The surface covered by this binder was a stretch of β-sheet on Cell division control protein 24 from Saccharomyces cerevisiae, where exposed leucines and a phenylalanine lay among charged side chains.

The target's sequence: GPLGSILFRISYNNNSNNTSSSEIFTLLVEKVWNFDDLIMAINSKISNTHNNNISPITKIKYQDEDGDFVVLGSDEDWNVAKEMLAENNEKFLNIRLY

The starting design, an 82-residue minibinder: SDAIIEFARILEEKAPVSTADRITEALIRLFEQKHPHVDRIAEELSRIARQGASLGEMELWARALEEAARTGDSERLRRVLN

Backbone model:
């Protein structure tokens, strides 16, 4: 149900490429998912959403409460992100793909 | 908010991917802007979507929400909800 879900707002890191990096995708994820589940869901969303101009993902970051992007690369990183969201009573997480 | 999450789940079932993303993003933007009725809007649109909404109707929702988020003008959104 919605109590166990988080909405990812996903954008690409703009490394001076003027591509579709300004686009934001949304992705519903479940708090019970592990990091591998997140990766599979993100890749599936990319395949379903737009053309195949997008490079393979090498790194994922999330935006913390200070506005800084922090690496999301493990189950432990995912748990830290979820704790941050819970402490701030938030269900939306800004994700940047590299 | 829980209302936006629930509506996003309904849109995953009922709308094309791009339309669902546009609607969901616009609602999140309105939420971040502290729009006073965002949860009620999400609940009402969820109700309509469950009863059956055409793709044309959902496109109108996307445009109305995007306009409200971009400009603060909710007139088109008000018309869509009535």
């Amino acid at each position: 149900g919605p109590l166990g879900s988080i909405l990812f707002r996903i954008s690409y890191n703009n490394n001076s490429n003027n591509t579709s990096s300004s686009e934001i995708f949304t992705l519903l994820v479940e708090k019970v998912w592990n990091f591998d589940d997140l990766i599979m869901a993100i890749n599936s969303k990319i395949s379903n959403t737009h053309n195949n101009n997008i490079s393979p993902i090498t790194k994922i970051k999330y935006q913390d409460e200070d506005g800084d992007f922090v690496v999301l690369g493990s189950d432990e990183d995912w748990n830290v992100a979820k704790e941050m969201l819970a402490e701030n009573n938030e269900k939306f997480l800004n994700i940047r793909l590299y | 908010s829980d209302a936006i999450i629930e509506f996003a789940r309904i849109l995953e079932e009922k709308a094309p991917v791009s339309t669902a993303d546009r609607i969901t993003e616009a609602l999140i933007r309105l939420f971040e802007q502290k729009h006073p009725h965002v949860d009620r809007i999400a609940e009402e649109l969820s109700r309509i979507a469950r009863q059956g909404a055409s793709l044309g109707e959902m496109e109108l929702w996307a445009r109305a929400l995007e306009e409200a988020a971009r400009t603060g003008d909710s007139e088109r959104l008000r018309r869509v909800l009535n």

Every structure and binding effect here, however plausible, was computed rather than measured.

On the binder's first helix, I4, I5 and A8 together covered the target's L7, L28 and F92, while D2 and R9 formed salt bridges with target K91 and E30. On its second helix, T24, I28 and F31 lay against the sheet, D21 paired with target K45, and E25 and E32 paired with the target's own R9. This design was the first template, meaning the best so far, on which each trial was built.

Trial 1 gave the binder E6S+I28D, and the predicted result was a large loss of binding. Binder E6 had only grazed the target, but I28 had rested on target R9 and F92. Aspartate paired with that arginine and left F92, while binder E25 lost its own bridge. A charge probably made a poor substitute for hydrophobic cover.

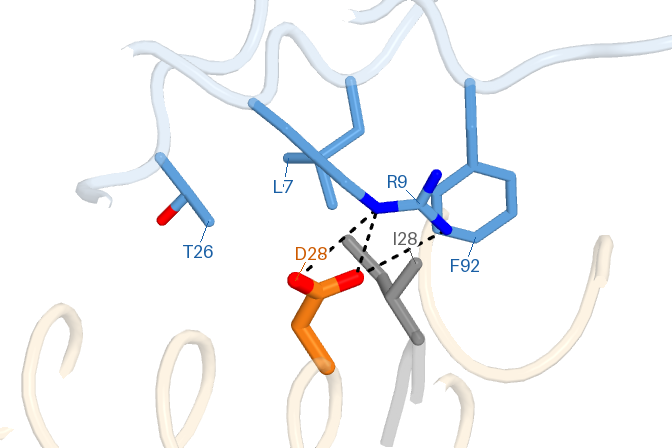
I28D is shown with target L7, R9, T26 and F92, with the old side chain gray, the new one orange and the target's residues blue. Here and below, any dashes link polar atoms that lie close in one sampled model; the text counts only contacts that most of the models share.

For trial 2, D2E+D21N+E25W, the computed summary was a large setback. Binder E2 kept the bridge to target K91. N21 had only a hydrogen bond in place of the bridge to target K45, and W25 spread over target R9, I10, I24 and F25 with no charge to offer. The lost ion pairs may have outweighed the added surface.

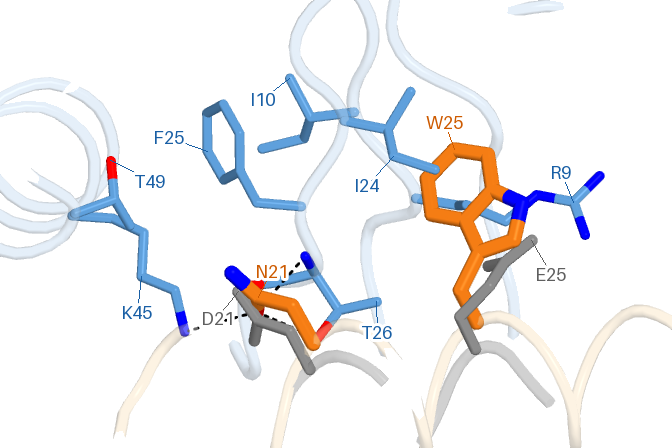
D21N and E25W are shown with target R9, I24, F25, T26 and K45.

When trial 3 introduced I4V+I28M, the predicted verdict for binding was improvement. Binder V4 still touched target F92, and M28 reached target L7 while keeping R9 and F92. The longer, flexible methionine plausibly fitted this patch better, although neither replacement was tested alone. Both entered the template.

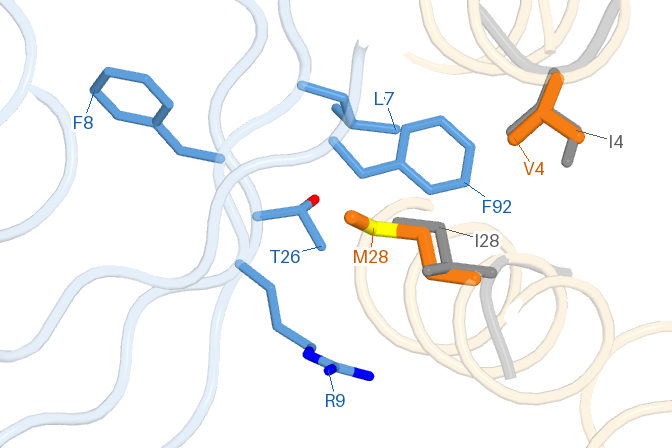
I28M and I4V are shown with target L7, R9 and F92.

With A8L+E12G+V17I in trial 4, the result was a steep loss of modelled binding. Binder L8 stayed on target L7 and I17 settled against T49, but G12 gave up target L28. Glycine may have weakened the first helix, or leucine may have crowded the interface.

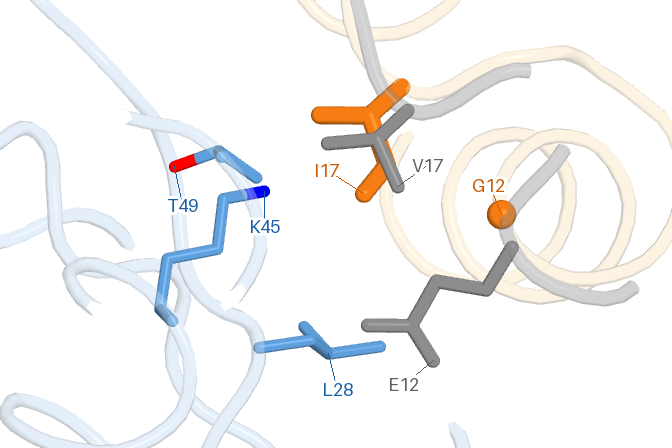
V17I and E12G are shown with target L28, K45 and T49.

Trial 5, V4I+A68L+R78E, amounted to a neutral change in the prediction, so the template stood. Binder positions 68 and 78 lay away from the target, and isoleucine at position 4 met target F92 as valine had.

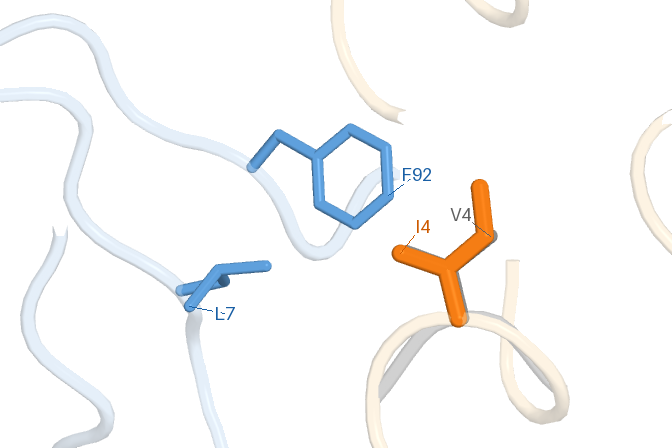
V4I is shown with target L7 and F92.

On V4I+E32A, in trial 6, the verdict was essentially no change in expected binding. Binder position 4 again kept target F92, while alanine removed the bridge from binder E32 to target R9. That bridge seemed dispensable, perhaps because binder E25 still paired with the same arginine.

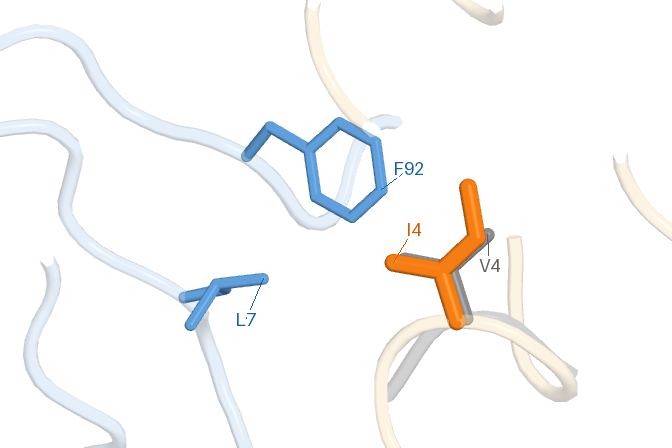
V4I is shown beside target L7 and F92.

The binder took on E12D+D73S in trial 7, and predicted binding stayed about the same. The shorter D12 only brushed target L28, and position 73, in a binder loop, had no lasting contact either way. Close contact from position 12 appeared unnecessary.

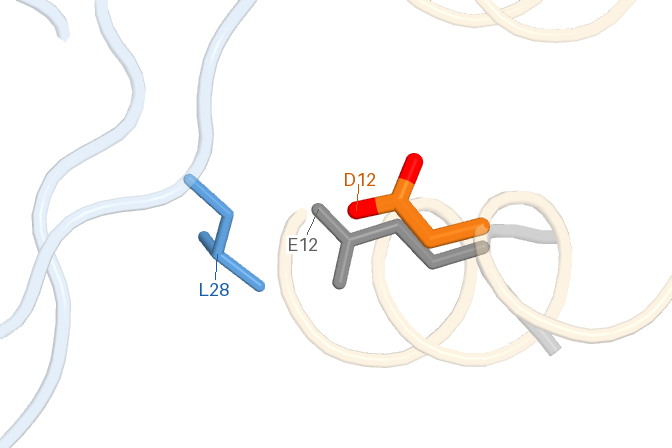
E12D is shown with target L28.

The computed summary for trial 8, E25D+F31D+H35N, was a neutral change. Binder D25 retained target R9 and I24, D31 still lay against F92, and N35 stayed clear of the target. Position 31 apparently did not require an aromatic ring. The template remained that of trial 3.

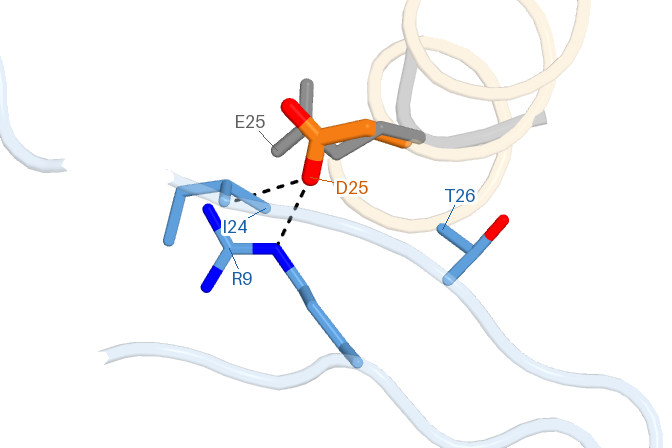
E25D is shown with target R9, I24 and T26.

Once trial 9 introduced I5R+E12D, the verdict was severe impairment of predicted binding. Binder I5 had nestled against target P2, S5 and K91. Arginine made hydrogen bonds there but put a positive charge beside K91, and the bridge from binder D2 disappeared. Since E12D had been tolerated earlier, I5R was the likelier cause.

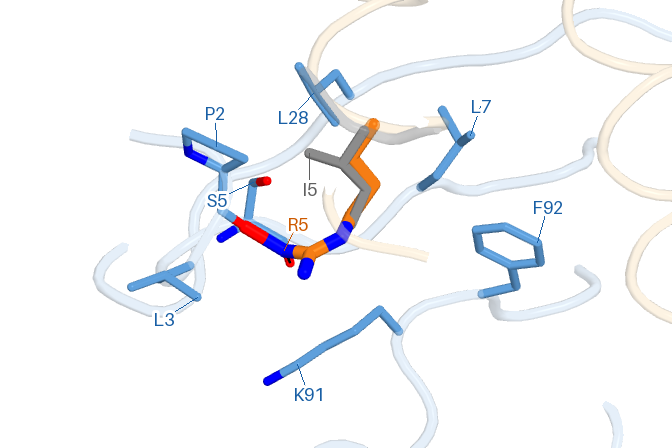
I5R is shown with target P2, S5, L28 and K91.

Trial 10 gave the binder R9L+D21N+T24L, and the result was a large predicted loss of binding. In the template, these residues had bridged to target E30, bridged to K45, and touched L7 and T26, respectively. The variant could not be placed reliably on the target, so its contacts offered no explanation, though removing those charges was a plausible one.

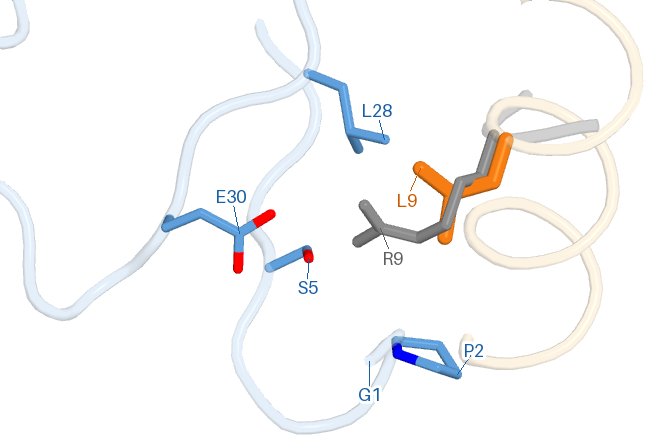
R9L, laid onto the earlier design's pose, is shown with target S5, L28 and E30.

For trial 11, S18R+E25D+F31H, the summary was a predicted improvement. Binder R18 made no lasting contact, and D25 kept the bridge to target R9. H31 stayed against target F92, as phenylalanine had, and added a hydrogen bond to E90. A polar ring plausibly suited this border of the hydrophobic patch, though its effect was not isolated. All three replacements joined the template.

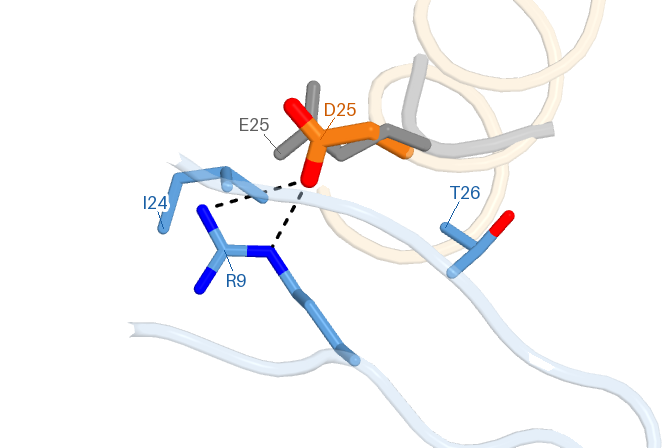
E25D is shown beside target R9, I24 and T26.

When trial 12 brought in M28I+H31F+M58F, the computed verdict was impaired binding. Binder I28 touched the same target residues as methionine, F31 lost the hydrogen bond to target E90, and F58 lay outside the interface. This supported M28 and H31 without separating them or excluding an effect of F58 on the fold.

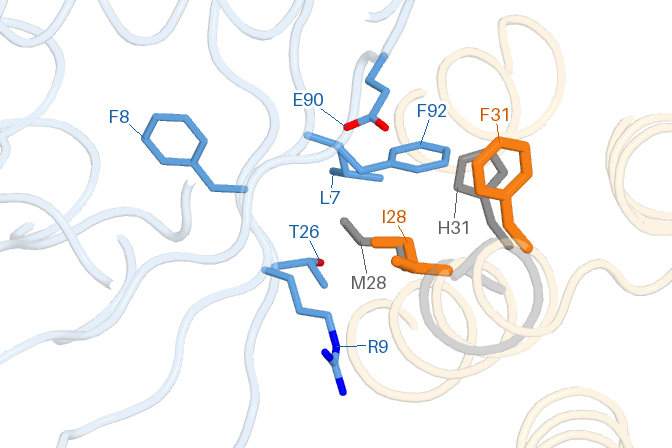
M28I and H31F are shown with target L7, R9, E90 and F92.

With S1A+M28H in trial 13, the result was a sharp fall in predicted binding. Binder A1 kept target F92 and added K91, whereas H28 held R9 and F92 but lost L7. Histidine was probably too polar or too rigid for methionine's place.

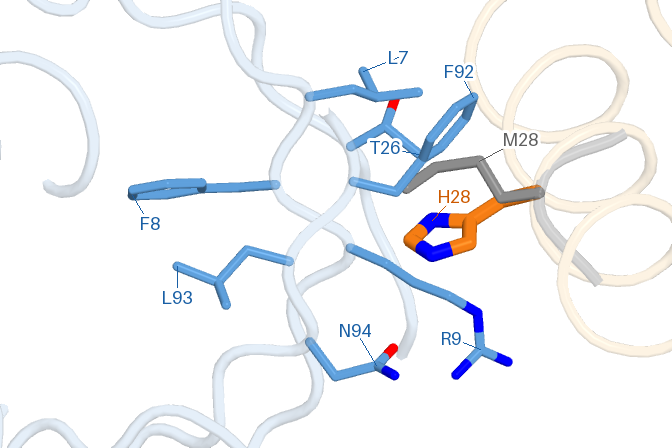
M28H is shown with target L7, R9, F92 and N94.

Trial 14, I5T+R9V+V17E, came out as a major setback in the prediction. Binder T5 only skimmed the patch where isoleucine had sat, and V9 lost the links to target S5 and E30. A new bridge from binder E17 to target K45 evidently could not compensate.

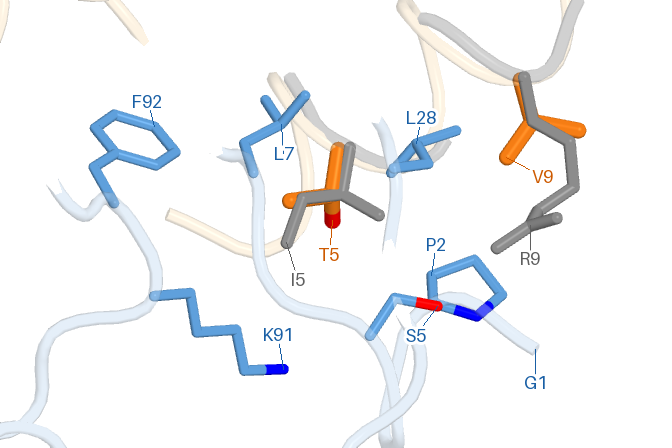
I5T and R9V are shown with target P2, S5, L28, K91 and F92.

On S1W+I5Y+T24S, in trial 15, the verdict was heavy impairment of modelled binding. Binder W1 lay on target K91 and F92, Y5 left P2, S5 and F92 while reaching L7, and S24 lost L7. Binder D2, V4 and A8 also lost contacts, suggesting that the bulky rings had displaced the first helix.

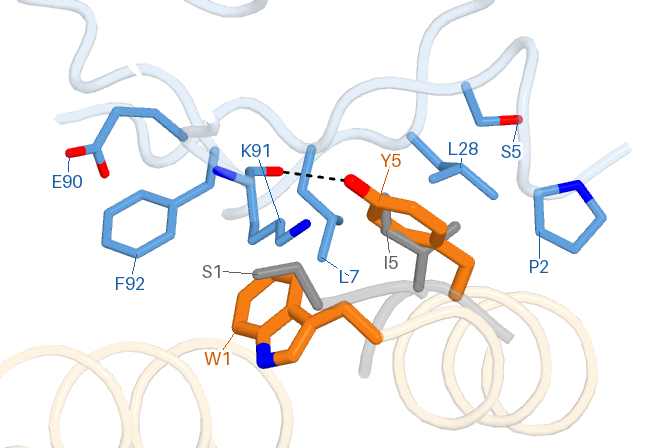
I5Y and S1W are shown with target P2, L7, L28, K91 and F92.

The binder took on E12A+M28V in trial 16, and the predicted result was a loss of binding. Binder E12 had only grazed target L28 in this template, so the likelier cause was the short V28, which no longer reached target L7.

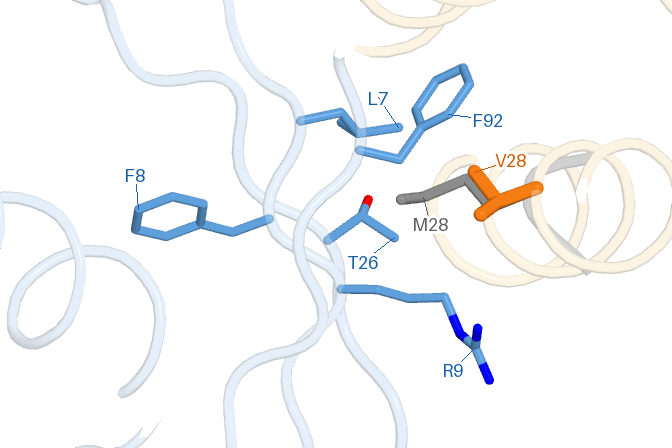
M28V is shown with target L7, R9 and F92.

The computed summary for trial 17, D2E+E75R, was a neutral change. Binder E2 preserved the bridge to target K91, and position 75 stayed away from the interface. Either acid seemed to serve at position 2, which pointed to D21N, E25W or both as the trouble in trial 2.

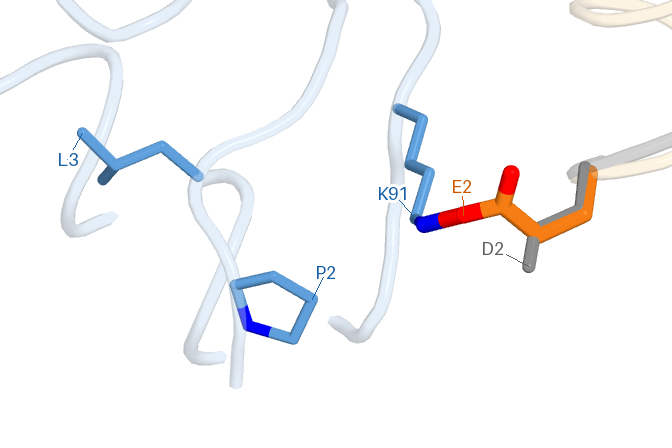
D2E is shown with target P2, L3 and K91.

The best design overall was that of trial 11, carrying I4V+S18R+E25D+I28M+F31H. It was predicted to bind far better than the start, with a confidently modelled interface.

Its sequence: SDAVIEFARILEEKAPVRTADRITDALMRLHEQKHPHVDRIAEELSRIARQGASLGEMELWARALEEAARTGDSERLRRVLN

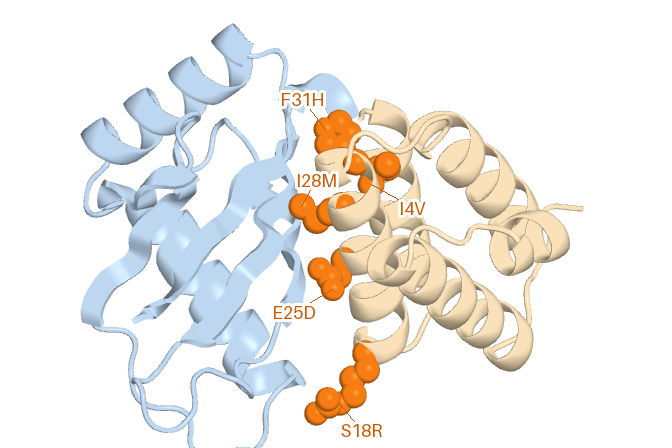
The final complex is shown with the target pale blue, the binder pale orange and the side chains that differ from the start as orange spheres.

So what did this target want? The predictions favored hydrophobic cover for its L7, L28 and F92, supplied by isoleucine at binder position 5 and methionine at 28, with valine or isoleucine at 4 and with A8 and T24 retained. Around that center they favored matching polar partners: an acid at binder position 2 for target K91, arginine at 9 for target S5 and E30, aspartate at 21 for target K45, an acid at 25 for target R9, and probably histidine at 31 for target E90 and F92.

Because replacements came in groups, these preferences remained inferences. The predictions went against designs with a charged, polar or bulky aromatic residue at binder position 5, a short or polar one at 28, or glycine at 12 together with leucine at 8, and against those that gave up salt bridges from positions 9, 21 and 25.